Substitutions in an antibody Fv modelled against an alphaproteobacterial cold-shock protein

Target sequence: MASHHPTYRRLTGLLRLNGRSAVLETGDGELIFLVSEDDLAPFQDQQVVAEGQMAGPDRLTLTWIAPASA

Starting heavy and light variable domains: VH: DVKLQESGGGSVKLGGSLKLSCVVSGFTFSNYWMSWVRQTPEKRLELVAVIRPGEDSTYYPDNVKGRFTISRDNAENTLYLQMSSLKSEDTALYYCARYSPGGTTILYWGQGTSVTVSS VL: DIQLTQSPASLAVSLGQRATISCRASQSLPPSSAKFMHWYQHKPGQPPKLLIKYLSTLQSGVPARFSGSGSGTDFTLNIHPVEEEDTATYYCQHQYGARSTFGGGTKLEIK

Co-folded model of the target and the binder:
């Protein structure tokens, strides 16, 4: 079976929820869409650390999220 | 299906060492924070160790720091807990655990492996 | 690190009645932190099972007779009506980043 070795990232930014979309606004102005099965409402409008696998240039499949102050 | 299977528990003498293993499947192991959590004979749950992906990798509460080492082998989909200088208070059922995909909750637990530390 | 003190340590509740389990934090948690309070059910011979996440949200597959609430130092798990299958030990947990603290557990028995 062929496999990919996609880039694992740790990103810090402001989490914004917009309907079905969860978007991380990084400090350098990038917008990264977070893919998650879980409801991210607890993290809305907070600075967070988000980690996971990049699924494209602007998309992160989330494996960890926590408030940046944690 | 996410599966976590612990092994390596047993009886060990005070001051001894034991290495626990947890073989996982059903997810991309290398991308996930993992932990060991134990249940004491008094039925308390205690975090034992956390490992995250990448270079900045581990956290230990003070009561095991310096005695326990969490590690992972991503090629073998296996999480480890090396325990040394074992004390009677380390007697417990040890669970391998994976966090939920988008949060800080522990959603997946193994069945546990039992460690008994005796004189 | 915060400490979580659960009360009571054990209780026995008649079938169909309400069980109330308390979890007290050693210091007041602001709303930004308090929402990371979770509850687990642990039945003998099984691994712990997540019941309530983020203070009050039911985990998928958990019956609506479970509910969670609280703020500041005082957090509560309610089970109403209690059923035979609810015999278990219940734990509160605060998870803030990598730091995790569990309450001491409350054993629930159904009369």
């Amino acid at each position: 079976m062929a496999s990919h070795h996609p880039t694992y990232r740790r990103l810090t930014g402001l989490l914004r929820l917009n309907g079905r979309s969860a978007v991380l606004e990084t400090g350098d102005g990038e917008l990264i869409f977070l893919v998650s099965e879980d409801d991210l409402a607890p993290f809305q409008d907070q600075q967070v650390v988000a980690e996971g696998q990049m699924a494209g240039p602007d998309r992160l499949t989330l494996t960890w999220i926590a408030p940046a102050s944690a | 299906d996410v599966k976590l299977q612990e092994s390596g528990g047993g009886s060990v003498k005070l001051g001894g060492s034991l290495k626990l293993s947890c073989v996982v499947s059903g997810f991309t192991f290398s991308n996930y924070w993992m932990s060991w959590v134990r249940q004491t004979p008094e039925k308390r749950l205690e975090l034992v160790a956390v490992i995250r992906p990448g270079e900045d990798s581990t956290y230990y509460p003070d009561n095991v720091k310096g005695r326990f080492t969490i590690s992972r082998d991503n090629a073998e989909n296996t999480l480890y807990l090396q325990m040394s200088s074992l004390k009677s208070e380390d007697t417990a059922l040890y669970y391998c655990a994976r966090y939920s995909p988008g949060g800080t909750t522990i959603l997946y637990w193994g069945q546990g492996t039992s460690v008994t530390v005796s004189s | 690190d915060i400490q979580l003190t659960q009360s009571p340590a054990s209780l026995a509740v008649s079938l169909g009645q309400r069980a109330t389990i308390s979890c007290r934090a050693s210091q007041s948690l602001p709303p930004s932190s308090a929402k990371f309070m979770h509850w687990y059910q642990h039945k003998p011979g099984q691994p712990p099972k997540l019941l309530i996440k983020y203070l009050s949200t039911l985990q998928s597959g958990v019956p609506a007779r479970f509910s969670g609430s609280g703020s500041g130092t005082d957090f509560t798990l309610n089970i109403h009506p209690v059923e035979e299958e609810d015999t278990a030990t219940y734990y509160c947990q605060h998870q803030y980043g990598a730091r995790s603290t569990f309450g001491g557990g409350t054993k629930l028995e159904i009369k």

The site comprised strand residues including Tyr8, Glu51 and Leu62 to Pro67, a loop bearing Glu37 and Asp38, and the helical Pro42 and Phe43. The heavy chain lay mainly against the strands, while the light chain covered the helix and the stretch from Pro67 to Ala70. Numbering is sequential along each chain. Antibody residues are marked heavy or light, and unmarked residues belong to the target. All structures were computed, and every binding outcome is a prediction from the modelled interface rather than a measurement.

(1) The first mutant combined heavy P101N (CDR-H3) with light A98V (CDR-L3). Heavy Pro101 had formed a backbone hydrogen bond with Thr63, and light Ala98 had no stable contact. Computed binding went up sharply, and the mutant became the parent sequence. Light Val98 packed against Trp64, heavy Asn101 only grazed the target, and heavy Trp33 gained hydrogen bonds to Tyr8 and Thr63. Added nonpolar contact or a resettled loop may have helped, but neither substitution was tested alone.

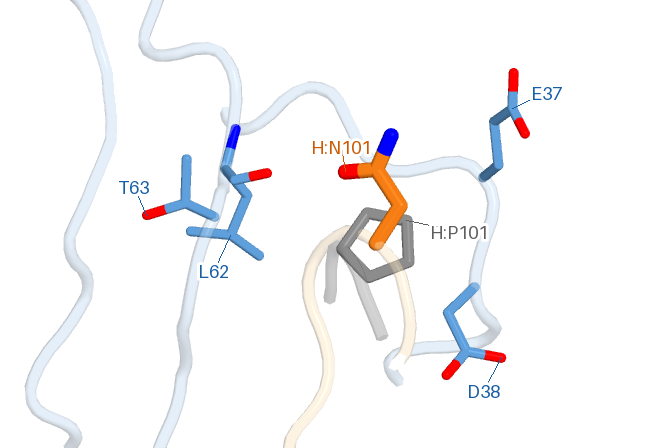
Heavy P101N near Glu37, Asp38, Leu62 and Thr63, with the old side chain gray, the new one orange and target residues blue. These views use one predicted model apiece and draw its polar contacts as dashes; the discussion ignores those that don't recur across predictions.

(2) Light Y54D (CDR-L2) was paired with light G97A (CDR-L3). The tyrosine had packed on Pro42 and Phe43, while the glycine had brushed Trp64, Ala66 and Ala70. The pair was predicted to be strongly deleterious and was discarded. No reliable binding pose emerged. A carboxylate plausibly suited the nonpolar helix patch poorly, although the alanine may have contributed.

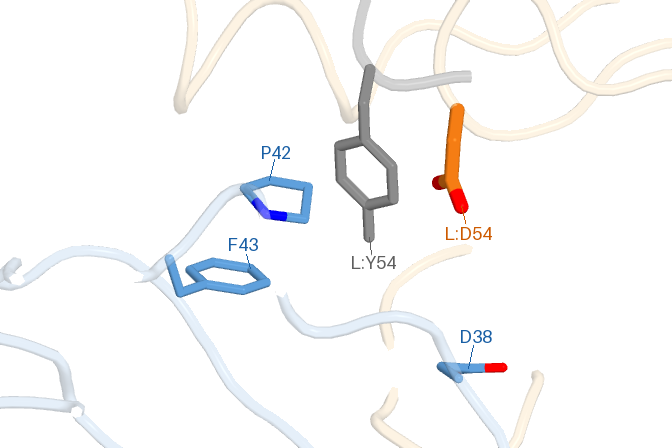
Light Y54D near Asp38, Pro42 and Phe43.

(3) Light Y96D (CDR-L3) replaced a tyrosine that lay against Pro67 and Ala70 and hydrogen-bonded to Ser69. It was predicted to impair binding severely and was dropped. The complex could not be modelled with confidence, suggesting that a short, charged side chain could not stand in for the ring.

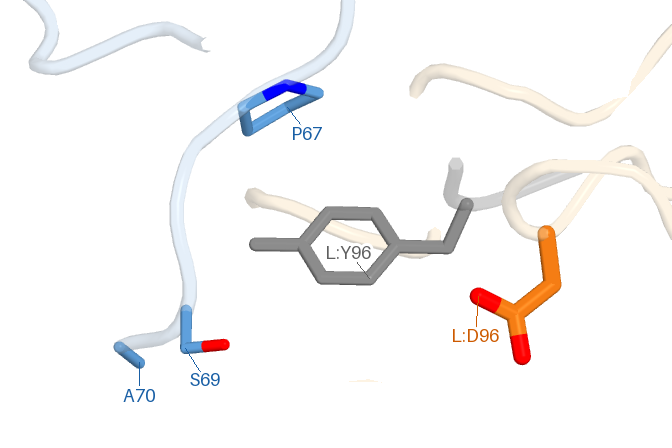
Light Y96D near Pro67, Ser69 and Ala70.

(4) Heavy W33M (CDR-H1) accompanied heavy N101Y. The tryptophan had packed on Glu51, Thr63 and Trp64 and hydrogen-bonded to Tyr8 and Thr63; the asparagine had grazed Ser36 to Asp38 and Leu62. The combination was predicted to be neutral, and the parent sequence stayed. Heavy Met33 retained only the Trp64 contact, whereas heavy Tyr101 packed on Glu37, Thr61 and Leu62 and hydrogen-bonded to the Leu62 backbone. Gains and losses may have cancelled.

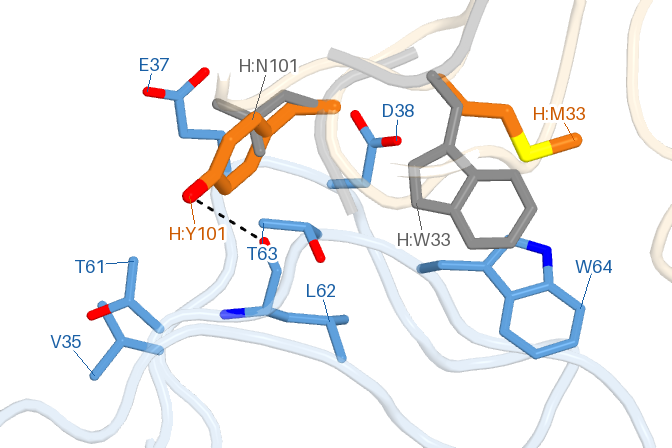
Heavy N101Y and W33M near Glu37, Thr61, Leu62, Thr63 and Trp64.

(5) Heavy Y99L (CDR-H3) and light K53Y (framework) replaced a tyrosine packed on Trp64 and a lysine salt-bridged to Asp38. The mutant scored below the parent sequence in predicted binding and was not kept. Heavy Leu99 scarcely reached Trp64, and light Tyr53 made no lasting contact. Either loss could have been responsible, and new CDR-H3 backbone hydrogen bonds to Asp38 apparently did not compensate.

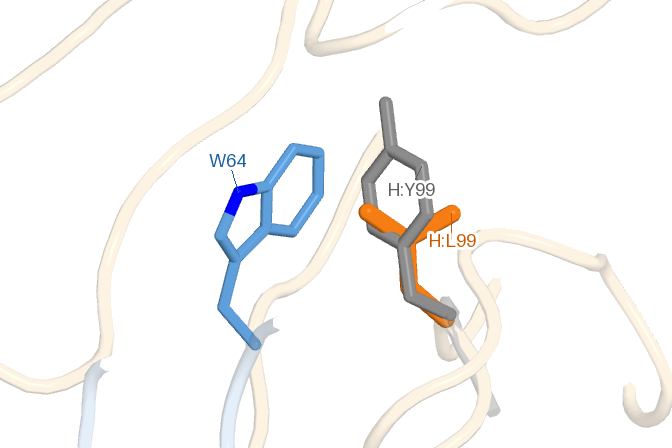
Heavy Y99L near Trp64.

(6) Heavy Y99S exchanged the same ring against Trp64 for a small polar side chain. Computed binding went down steeply, and the substitution was rejected. The serine made no stable contact, and heavy Trp33 lost its hydrogen bonds to Tyr8 and Thr63. The tyrosine may therefore have supported its neighbours as well as covering Trp64.

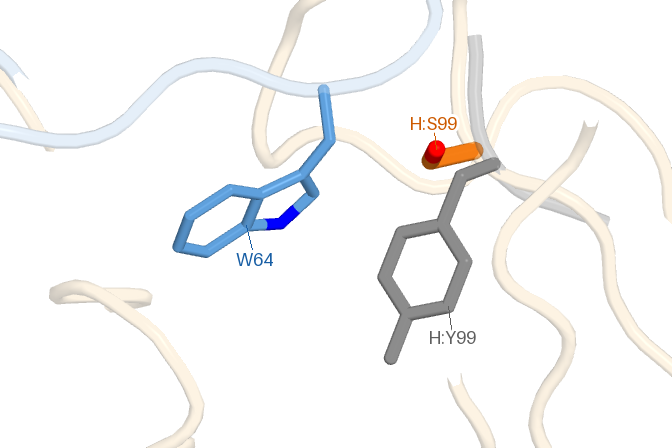
Heavy Y99S near Trp64.

(7) Heavy G102N and G103L altered adjacent CDR-H3 glycines that lightly touched the Ser36 to Leu40 loop and the Leu62 to Ile65 strand. The mutant was computed to be unfavorable and was set aside. Heavy Asn102 hydrogen-bonded to Ser36 and the Glu37 and Leu62 backbones, and heavy Leu103 packed on Asp38 and Phe43, while heavy Trp33 lost its bond to Tyr8. The largely richer contacts did not explain the result; loop strain or the cost of burying polar groups was possible.

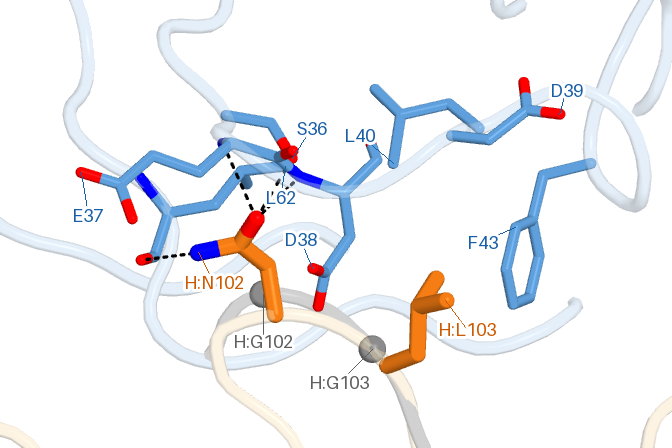
Heavy G102N and G103L near Ser36, Glu37, Asp38, Phe43 and Leu62.

(8) Heavy P53R (CDR-H2) replaced a proline resting on Tyr8 and Thr63. It was predicted to be highly deleterious and was abandoned. No dependable pose was obtained. A long, charged side chain may have fitted badly where the compact proline had sat.

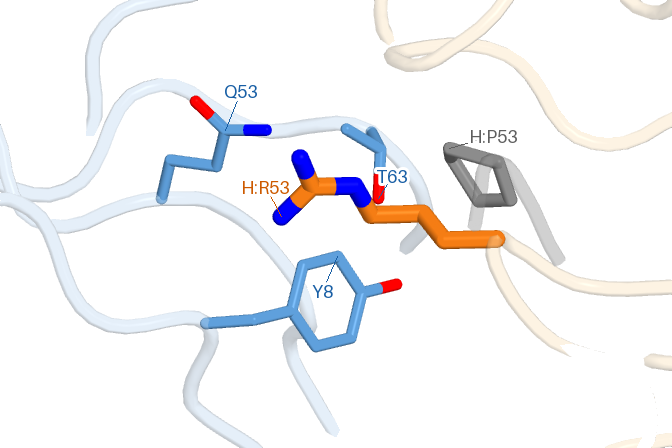
Heavy P53R, laid onto the parent pose, near Tyr8, Gln53 and Thr63.

(9) Heavy W33Y and P53L changed the tryptophan contacting Tyr8, Glu51, Thr63 and Trp64 and the proline contacting Tyr8 and Thr63. Together they were predicted to impair binding, so the parent sequence was retained. Heavy Tyr33 hydrogen-bonded to Glu51 and still packed on it and Trp64, while heavy Leu53 lay against His4 and Tyr8. Both positions lost hold of Thr63, which may have mattered.

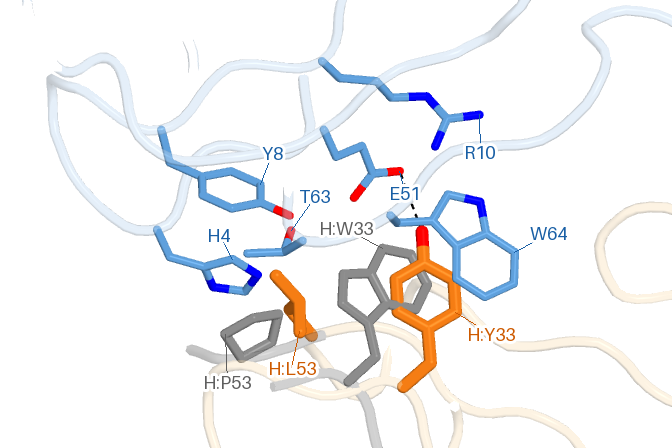
Heavy W33Y and P53L near His4, Tyr8, Glu51, Thr63 and Trp64.

(10) Heavy G102P replaced a glycine that only skimmed Ser36, Leu40 and Leu62 to Ile65. It was predicted to be beneficial and was carried forward. The proline packed on Ser36 and Leu62 to Ile65, and heavy Gly103 gained a backbone hydrogen bond with Ile65, although heavy Ser100 lost its bond to Asp38. The compact nonpolar ring probably filled space against the strand and may have stiffened the loop.

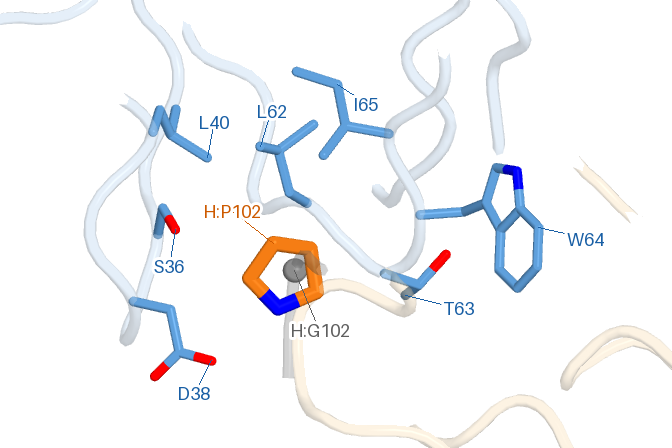
Heavy G102P near Ser36, Leu62, Thr63, Trp64 and Ile65.

(11) Heavy Y32H (CDR-H1) changed a tyrosine in marginal contact with Glu37. Computed binding was essentially unchanged, and the substitution was not adopted. The histidine had no persistent contact, consistent with a peripheral position.

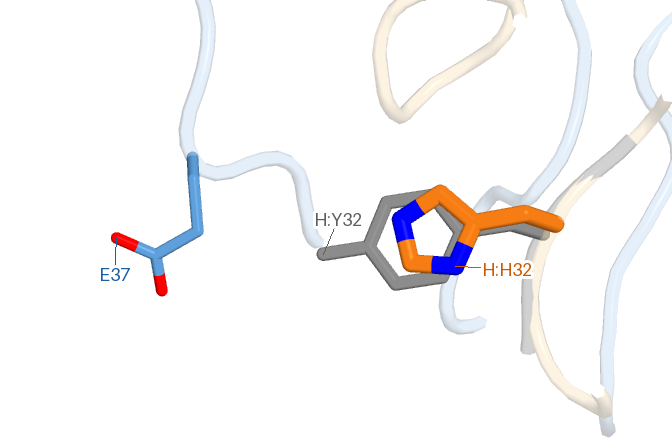
Heavy Y32H near Glu37.

(12) Heavy G54Q (CDR-H2) was combined with light Y54F. The glycine had no stable contact, and the tyrosine at this stage packed only on Pro42. The mutant was predicted to improve binding and became the parent sequence. Heavy Gln54 packed on and hydrogen-bonded to Tyr8, and light Phe54 covered both Pro42 and Phe43, while the bond between heavy Gly103 and Ile65 was lost. An amide beside a phenol and a plain ring on a nonpolar patch both seemed well matched, but their effects were not separated.

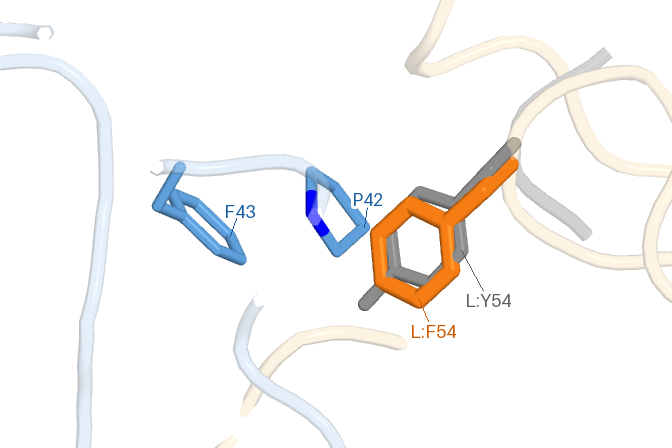
Light Y54F near Pro42 and Phe43.

(13) Heavy W33N removed the indole that packed on Glu51, Thr63 and Trp64 and hydrogen-bonded to Thr63. The mutant scored far below the parent sequence in predicted binding and was discarded. The asparagine bonded to the Thr63 backbone but packed only on Trp64. Hydrogen bonding apparently could not replace the broad ring surface.

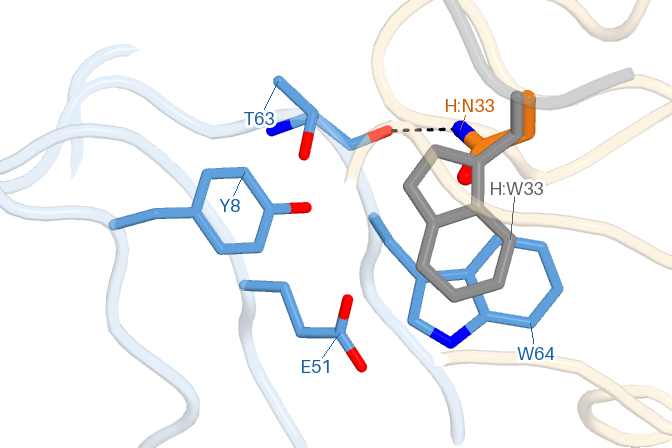
Heavy W33N near Tyr8, Glu51, Thr63 and Trp64.

(14) Heavy Y99I put a branched aliphatic residue in place of the tyrosine on Trp64. It was computed to be strongly unfavorable and was dropped. Like leucine, isoleucine made only glancing contact with Trp64, suggesting that this position needed the reach and flat face of a ring.

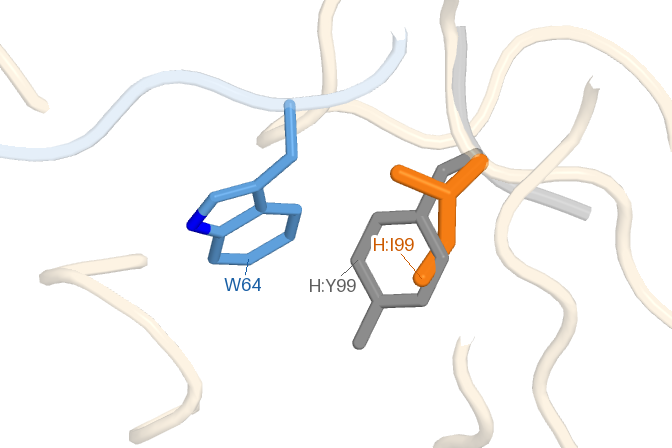
Heavy Y99I near Trp64.

(15) Heavy W33F was paired with light S100A (CDR-L3). The tryptophan had engaged Glu51, Thr63 and Trp64, whereas the serine had no regular contact. Computed binding went down markedly, and neither substitution was kept. Heavy Phe33 still packed on Thr63 and Trp64 but lost the Glu51 contact and the Thr63 hydrogen bond. Light Ala100 stayed off the target, and light Tyr96 lost its packing on Pro67. The smaller ring, with no hydrogen-bond donor, was a likely cause, though an indirect effect of the alanine remained possible.

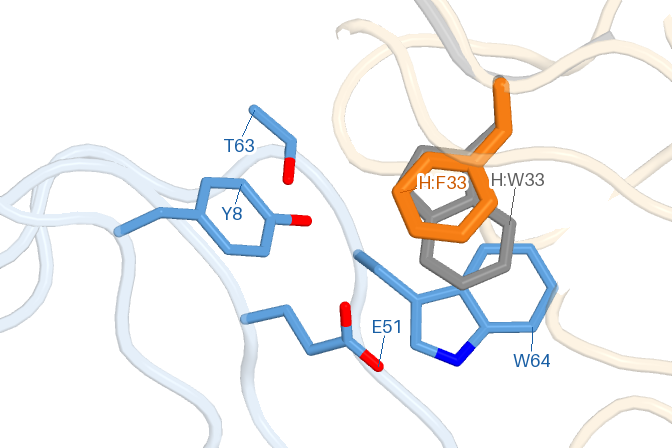
Heavy W33F near Tyr8, Glu51, Thr63 and Trp64.

(16) Heavy S57A (CDR-H2) altered a serine with no sustained target contact. It was predicted to be neutral and was not taken forward. The alanine likewise stayed clear of the target, so there was probably little to gain or lose.

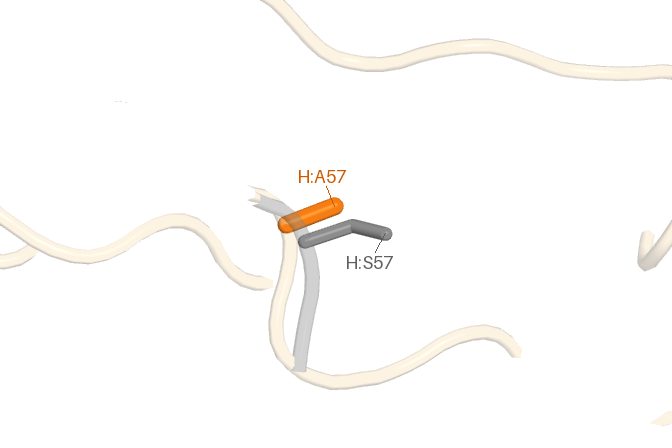
Heavy S57A, with no target residue close enough to be drawn.

(17) Heavy W33F was combined with heavy L107A (CDR-H3), replacing the tryptophan on Glu51, Thr63 and Trp64 and a leucine without stable target contact. The pair was predicted to be deleterious and was rejected. The phenylalanine again kept only its packing on Thr63 and Trp64, the alanine made no contact, and light Tyr96 lost its hydrogen bond to Ser69. The recurring decline pointed toward the shared W33F, although it was never tested alone.

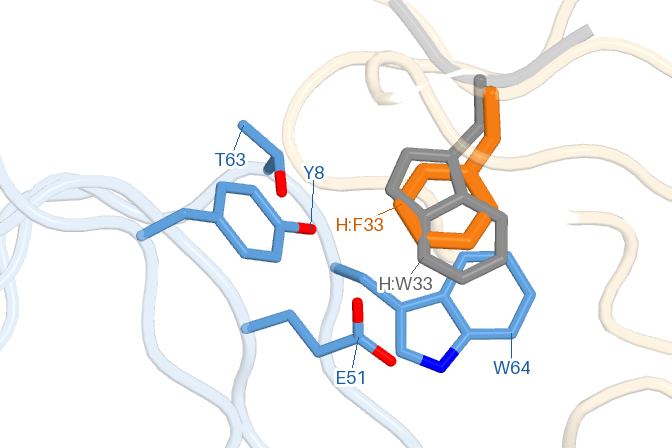
Heavy W33F beside Tyr8, Glu51, Thr63 and Trp64.

The best design was mutant 12, which carried heavy G54Q, P101N and G102P with light Y54F and A98V. Its interface was modelled confidently, and its predicted binding was far above that of the starting design.

Final sequence: VH: DVKLQESGGGSVKLGGSLKLSCVVSGFTFSNYWMSWVRQTPEKRLELVAVIRPQEDSTYYPDNVKGRFTISRDNAENTLYLQMSSLKSEDTALYYCARYSNPGTTILYWGQGTSVTVSS VL: DIQLTQSPASLAVSLGQRATISCRASQSLPPSSAKFMHWYQHKPGQPPKLLIKFLSTLQSGVPARFSGSGSGTDFTLNIHPVEEEDTATYYCQHQYGVRSTFGGGTKLEIK

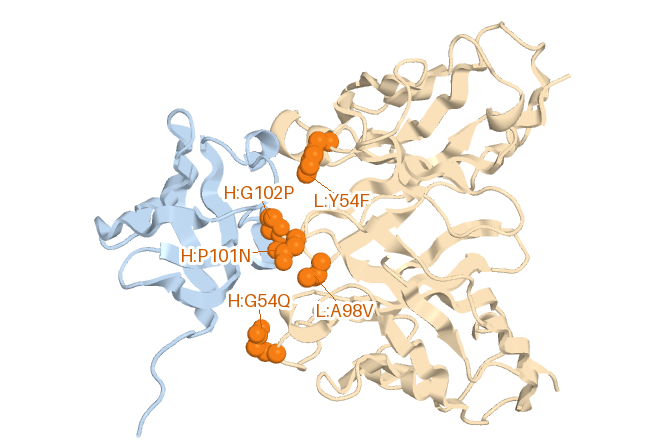
The whole final complex, with the target pale blue, the binder pale orange and side chains that differ from the start as orange spheres.

Overall, the predictions favored enclosing Thr63 and Trp64 with rings and compact nonpolar side chains. They preferred tryptophan at heavy 33, offering both breadth and a hydrogen-bond donor, tyrosine at heavy 99, and proline at heavy 53 and 102. On the light chain they favored tyrosine at 96 against Pro67, Ser69 and Ala70, and an aromatic ring at 54 against Pro42 and Phe43, a patch also held by light Lys35 and Phe36. Light Val98 on Trp64, heavy Gln54 on Tyr8, heavy Asn101 and light Phe54 were supported only within pairs.

The predictions disfavored aspartate in place of the light-chain contact rings, arginine at heavy 53, non-aromatic residues at heavy 99, and enlarging heavy 102 and 103 together. Smaller residues at heavy 33 accompanied lower computed binding, except for methionine paired with heavy Tyr101. The substitutions tried at the peripheral heavy positions 32 and 57 made little predicted difference.